Our target was the ubiquinone biosynthesis O-methyltransferase of Chromobacterium violaceum: MSNVDELEIDKFSQLAHKWWDKDSEFKPLHEINPLRLDFIDRHASIAGKKVLDVGCGGGILAESMALRGAQVTGIDLAKKSLKVAQLHSLESGVPIDYRCVAVEDLAAEMPGAFDAVTCMEMLEHVPDPESVVRACSTLVKPGGWVFFSTLNRNAKAYLLAVVGAEYVLNMLPRGTHEYARFLKPSELGRMARHAGLGLQTLSGMGYNPVTRIYSLNDDTAVNYLMATRRAD

We began with this 76-residue minibinder: SKSVLELVREMVRAAKQRDLDEFERLVDELQEQEGADNEDFQAVKDLARRFRESGRVDSKELARAAIRLFFALTRD

This is the structural model for those sequences.
């Protein structure tokens, strides 16, 4: 066994520990996750269902869906994030099938394979979000659910600055390309409609920095969750 | 067939339970699936054999060996 292998294992173990530490800079992802999970499960009733998590990152949503009884596949192109997710799942024992594959390639391979597809906080990071939306529609069964979310501003910087770093949040420059990549609900709704996905529910997601409470609301101008359903 | 991740997850579970029989069965299953006969598989088998012979299983060391095998098999 080489020293290089031990160093690599230690690096990913430390990254996985930090990613999944509810008190680290990843804390906001853990705090919004119950809201996302409840929104998905309220519509799709995921226990016993096949669910695809597109852009699964380090696995926070994917594992939580699997713990509710879903058969989860998680995909991402970020190999380092997937290694974190895989390593965490080895430790947690939560069974998830993680794959490094583009959603469009998976759609060509497995059309109609899933009861539900989630694509959370991802579309603002891709050059062609409509291609991703079409792929999600192809991957879900007729009558199945596709969920999206979009966050305005740099979600990681915004969420990480909430902890005792409120001073840092006030000092951060406003986003540059993050706002330009924000998809208005009407734009995403149009993409969904063009892909044969009917809008069912649109909910804003807000953070109150005074109370430190995340909640769903009617203000979709900044952040939102969208539930859609594939027609036949 | 089960993925490498799934088999190694089962190996880690077996290691935590100190179930050497199941752990070794899973190592053999993974080795056959991957069509591999290399030092990484031999190291894990040797570790399990040493624990069997001593009569004491260090579950953390055995689980770490499974994780090392995962990294070896999924190296880019």
């Amino acid at each position: 066994m080489s020293n290089v292998d031990e160093l690599e294992i230690d690096k990913f173990s430390q990254l996985a520990h930090k990613w999944w530490d509810k008190d680290s800079e990843f804390k906001p992802l853990h705090e919004i996750n119950p809201l996302r999970l409840d929104f998905i499960d309220r519509h799709a009733s995921i226990a016993g269902k096949k669910v695809l998590d597109v852009g699964c990152g380090g696995g926070i949503l994917a594992e939580s869906m699997a713990l509710r009884g879903a058969q989860v596949t998680g995909i991402d192109l970020a190999k380092k994030s997937l290694k974190v997710a895989q390593l965490h799942s080895l430790e947690s024992g939560v069974p998830i099938d993680y794959r490094c594959v583009a959603v469009e390639d998976l759609a060509a391979e497995m059309p109609g394979a899933f009861d539900a597809v989630t694509c959370m906080e991802m579309l603002e990071h891709v050059p062609d979000p409509e291609s991703v939306v079409r792929a999600c529609s192809t991957l879900v069964k007729p009558g199945g659910w596709v969920f999206f979310s979009t966050l305005n501003r740099n979600a990681k910087a915004y969420l990480l600055a909430v902890v005792g770093a409120e001073y840092v949040l006030n000092m951060l420059p406003r986003g540059t390309h993050e706002y330009a990549r924000f998809l208005k609900p009407s734009e995403l709704g149009r993409m969904a409609r063009h892909a044969g996905l009917g809008l069912q529910t649109l909910s804003g997601m807000g953070y109150n920095p005074v109370t430190r409470i995340y909640s769903l609301n009617d203000d979709t101008a900044v952040n939102y969750l969208m539930a859609t359903r594939r027609a036949d | 067939s089960k993925s490498v991740l799934e088999l190694v997850r089962e190996m880690v579970r077996a290691a935590k339970q100190r179930d050497l029989d199941e752990f070794e069965r899973l190592v053999d299953e993974l080795q056959e699936q991957e069509g591999a006969d290399n030092e990484d598989f031999q190291a894990v088998k040797d570790l399990a054999r040493r624990f069997r012979e001593s009569g004491r299983v260090d579950s953390k060391e055995l689980a770490r060996a499974a994780i090392r095998l995962f990294f070896a098999l999924t190296r880019d």

The site centred on a target helix carrying K83, Q86, L87 and L90, flanked by the following loop and the target's N-terminal region. From binder helix 1, L5, V8 and R9 gathered around target L90, with R9 extending along the loop. From helix 4, F70 also met target L90, F71 lay among target E8, I9, F12, K83 and L87, and R68 formed a salt bridge with target E6.

All the structures and binding effects here were computed, and only experiments could confirm them. Each round was compared with the best design so far, which we will call the reference.

## Round 1: S1M, V8A, R9F, D40E

Together, these substitutions were predicted to impair binding severely. V8 had rested against target L90, while R9 had hydrogen-bonded to target S89 and the backbone of V94 and I96. A phenylalanine side chain cannot make those bonds, but no reliable complex emerged, so we could not blame any one change.

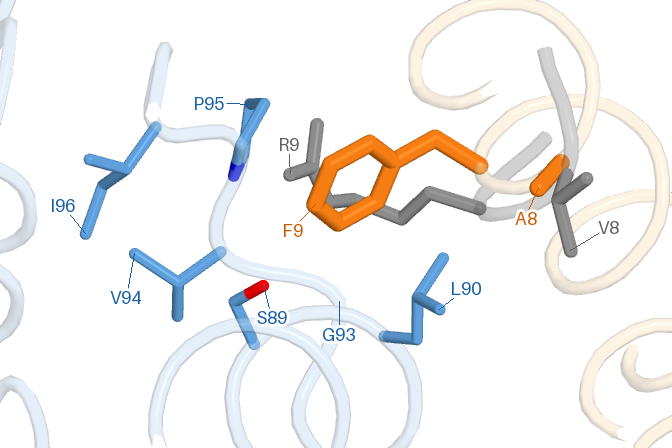
R9F and V8A beside target S89, L90 and G93 to I96, with old side chains in gray, new ones in orange and target residues in blue. Dashes in these pictures mark polar contacts in a single prediction; the text counts only contacts that most of the models share.

## Round 2: V8A, R18E, A36S, E61R

This set was predicted to be neutral and was not kept. The smaller A8 only grazed target L90, and R9 lost its hydrogen bonds to the target backbone, apparently at little cost. Binder positions 18, 36 and 61 had no lasting contact before or after.

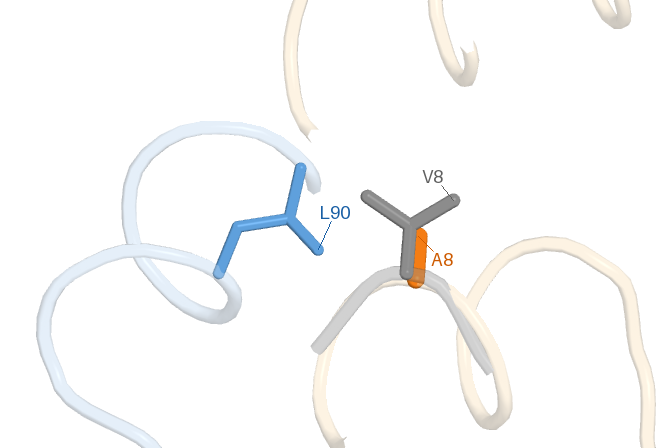
V8A beside target L90.

## Round 3: R9S, V12F, R68V, F70L

This variant was predicted to bind far more weakly. It shortened three interface side chains, removing the charge that paired with target E6, and added bulk at position 12 near target L90. Either lost contacts or crowding could have mattered, but the binder could not be placed with confidence.

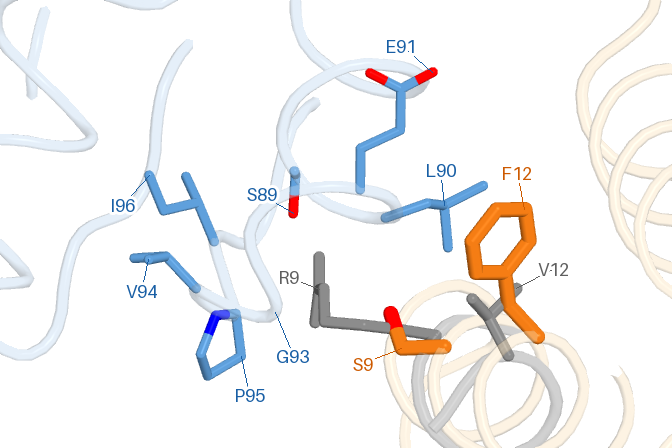
R9S and V12F beside target S89 to E91 and G93 to I96.

## Round 4: V8A, A36S

The pair was expected neither to help nor to hurt, and the reference stayed. A8 again drew back from target L90, while binder V12 settled against that leucine, perhaps compensating. S36 remained out of contact.

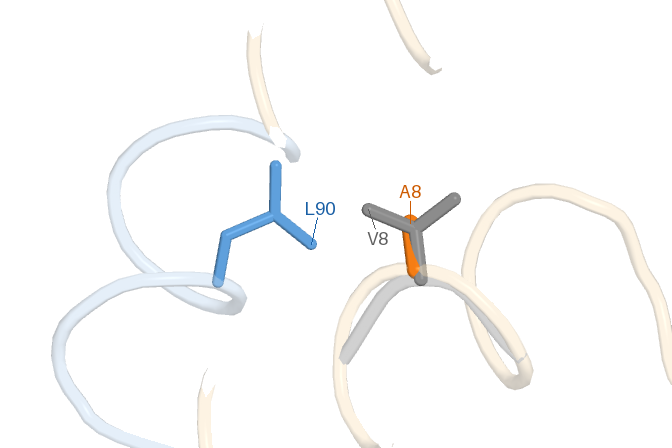
V8A with target L90.

## Round 5: L5H, R9H

The two histidines were predicted to be deleterious. H5 gave up leucine's contact with target Y98 but hydrogen-bonded to the backbone of target Q86 and I96. H9 exchanged arginine's hydrogen bonds for a bond to the backbone of target G93, and binder R75 lost its salt bridge with target D5. The new bonds apparently did not repay the losses.

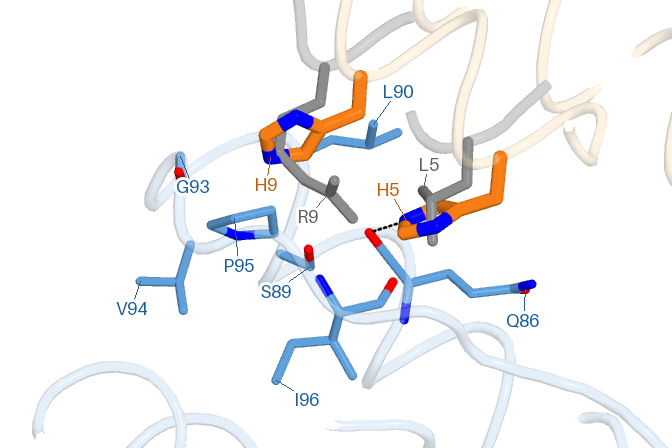
L5H and R9H beside target Q86, S89, L90 and G93 to I96.

## Round 6: T74Q

On its own, T74Q was expected to hurt badly. Near the end of helix 4, T74 had hydrogen-bonded to target K83 through both its side chain and its backbone. Glutamine is also polar, but longer and more flexible, and may have been unable to hold that geometry. There was no trustworthy pose in which to check.

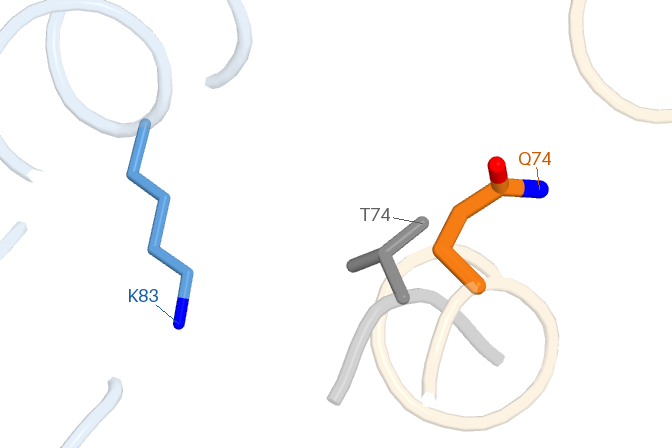
T74Q beside target K83.

## Round 7: K60E

With K60E, the design was predicted to bind more tightly, and it replaced the starting sequence as the reference. Neither residue at this helix 4 position steadily touched the target, so direct contacts did not explain the gain. Reversing the charge may have altered helix stability or longer-range electrostatics.

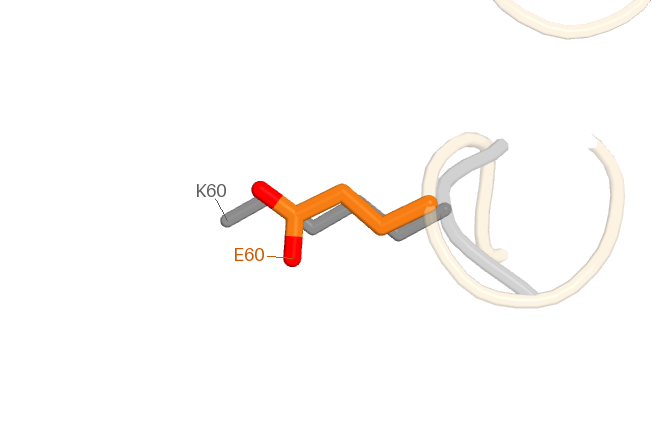
K60E, with no target residue near enough to draw.

## Round 8: V8A, D40Q

Predicted binding was essentially unchanged, so neither substitution was adopted. In helix 3, Q40 removed a negative charge close to target D5, while A8 loosened the contact with target L90. Relieving a repulsion sounds attractive, but in this combination it brought no clear return.

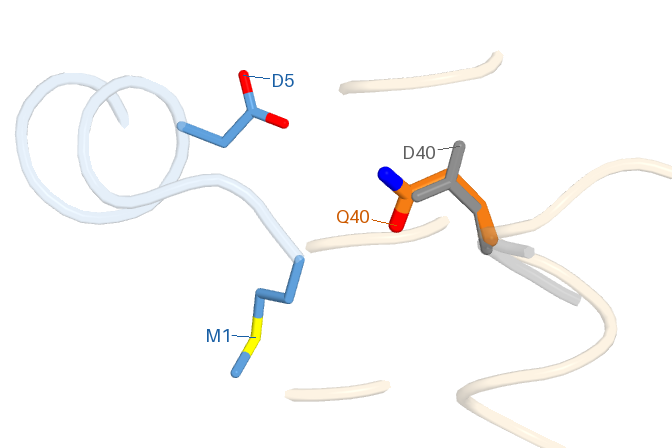
D40Q near target M1 and D5.

## Round 9: R18E, A36S

These loop substitutions were predicted to be neutral and were set aside. Neither position engaged the target in either form. Elsewhere, R9 lost some packing and T74 its backbone hydrogen bond to target K83, a reminder that modelled contacts can shift without changing the outcome.

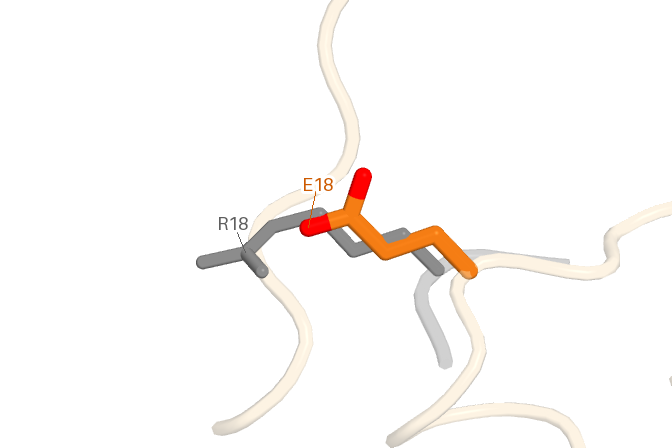
R18E, with no target residue within drawing range.

## Round 10: R9I, D76Q

Here the binder was predicted to bind much more weakly. Isoleucine, short and branched, lacked arginine's reach and hydrogen bonding along the target loop, while Q76 removed the charge behind a salt bridge with target K79. Either loss could have contributed, and no dependable complex was found.

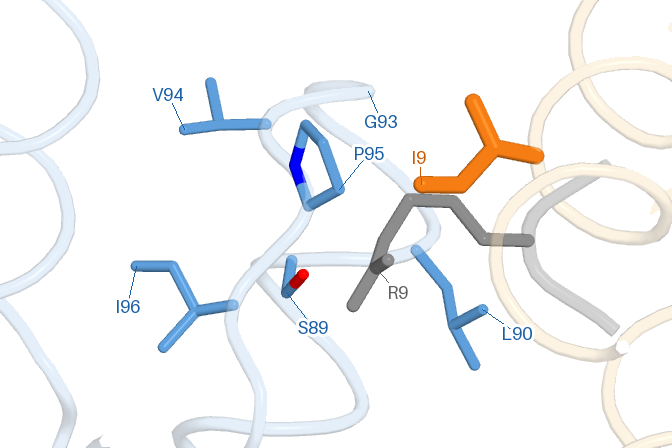
R9I beside target S89, L90 and G93 to I96.

## Round 11: L5H, R9F

This pair was predicted to improve binding, and both joined K60E in the reference. H5 kept leucine's packing against target Q86 and L90 and added a hydrogen bond to the Q86 backbone. F9 gave up arginine's hydrogen bonds but spread across target S89, L90, G93, V94 and P95, suggesting that a broad nonpolar ring suited this surface.

Recall that R9F had been part of a large predicted loss in round 1, and L5H of a smaller one in round 5. Their value probably depended on the accompanying residues, so neither earned the credit alone.

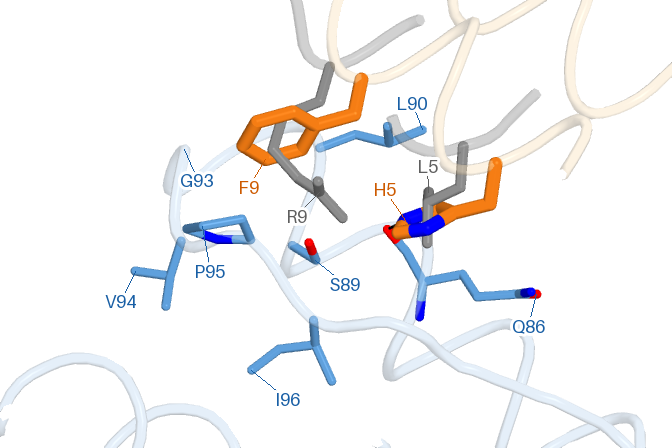
L5H and R9F beside target Q86, S89, L90 and G93 to I96.

## Round 12: V12E, R52K, R68K, F71V

The combination was predicted to be strongly deleterious. Where F71 had nestled against target I9, F12, K83 and L87, valine only brushed them. E12 put a charge against the nonpolar target L90, K68 preserved the salt bridge with target E6, and K52 stayed clear. Losing the ring was a plausible cause, though it was not tested alone.

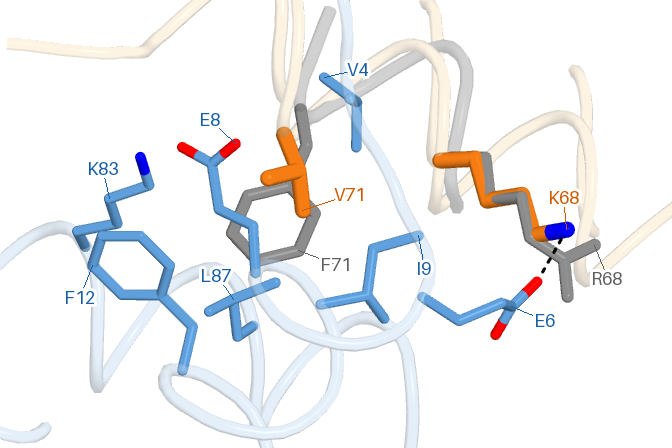
F71V and R68K among target V4, E6, E8, I9, F12, K83 and L87.

## Round 13: K16R, A43E

This design was predicted to bind about as tightly as the reference, which stayed in place. On helix 1, R16 retained lysine's hydrogen bond to the backbone of target E91 and added a salt bridge to that residue. E43 skimmed target S2. Meanwhile, T74 lost its backbone bond to target K83, possibly offsetting any gain.

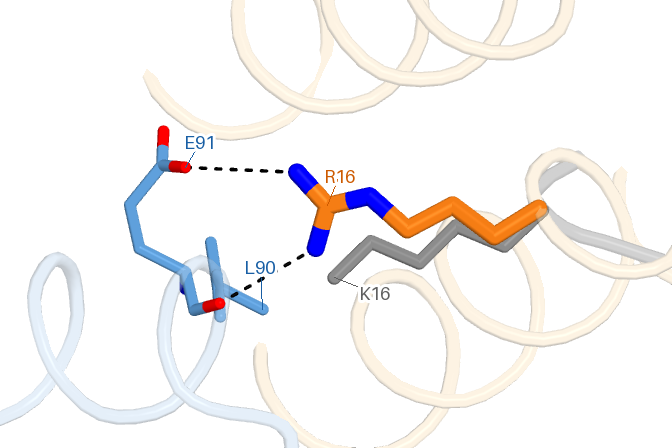
K16R beside target L90 and E91.

## Round 14: S3T, E6Q, V8A, K16R

These substitutions were expected to help slightly, and all were carried forward. R16 kept the bond to the backbone of target E91, A8 eased away from target L90, and T3 made no lasting contact. Q6 lightly touched target D97, where a neutral amide may have been more welcome than an acid. The contacts did not single out a cause.

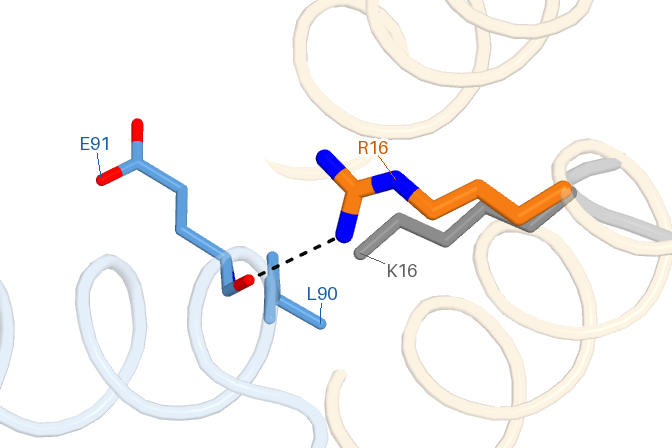
K16R with target L90 and E91.

## Round 15: Q6N, A72Y

The pair was predicted to impair binding and was dropped. Y72 reached target V4, which alanine had not, while N6 only grazed target I96 and D97. However, F71 lost its packing against target K83 and L87, and R68 against target I9. The bulky tyrosine may have nudged helix 4 out of position.

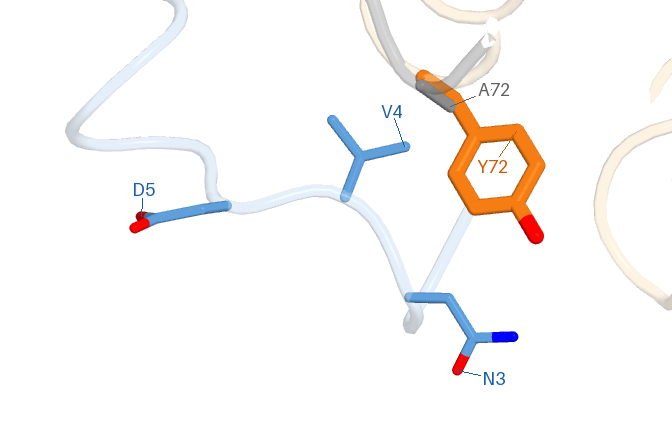
A72Y beside target N3, V4 and D5.

## Round 16: H5W

With tryptophan here, the design was predicted to bind more weakly. W5 extended to target S89, D97 and Y98, and hydrogen-bonded to the backbone of target I96 instead of Q86. Yet F9 lost its packing with target S89, F70 its packing with target L90, and R16 its bond to target E91. The larger ring seemed to gain surface at the expense of other contacts.

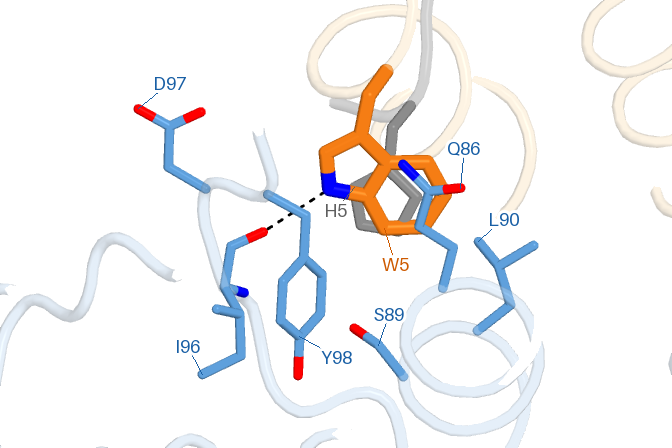
H5W beside target Q86, S89, L90 and I96 to Y98.

## The resulting design

The best design came from round 14 and was predicted to bind far more tightly than the start. It carried S3T, L5H, E6Q, V8A, R9F, K16R and K60E, and its interface was modelled with confidence.

Its sequence was: SKTVHQLAFEMVRAARQRDLDEFERLVDELQEQEGADNEDFQAVKDLARRFRESGRVDSEELARAAIRLFFALTRD

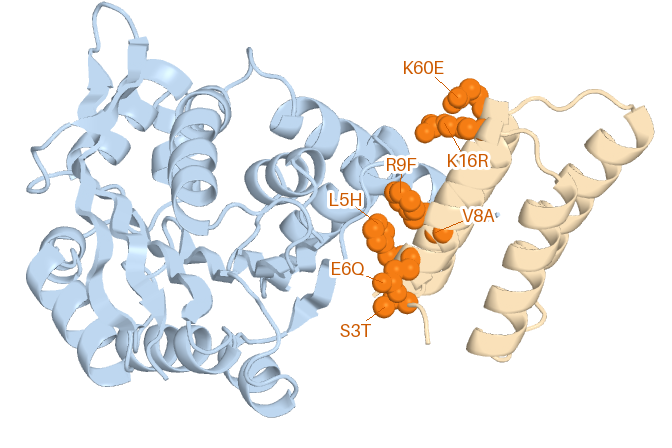
The whole final complex, with the target in pale blue, the binder in pale orange and side chains that differ from the start as orange spheres.

So what did this target want from a binder? On helix 1, the predictions favored H5 and F9 together, with histidine bonding to the backbone of target Q86 and phenylalanine covering target L90 and the adjoining loop. Lysine or arginine at position 16 could reach target E91, and position 8 tolerated alanine. On helix 4, they favored keeping nonpolar I67, aromatic F70 and F71, and threonine at 74 beside target K83. Positive charges at binder positions 68 and 75 complemented target E6 and D5, and glutamate was preferred to lysine at 60, away from the interface.

The predictions argued most directly against glutamine at 74 and tryptophan at 5. With less certainty, because other substitutions came along, they also disfavored serine, isoleucine or histidine at 9, bulk or negative charge at 12, a small residue at 71 and a large ring at 72.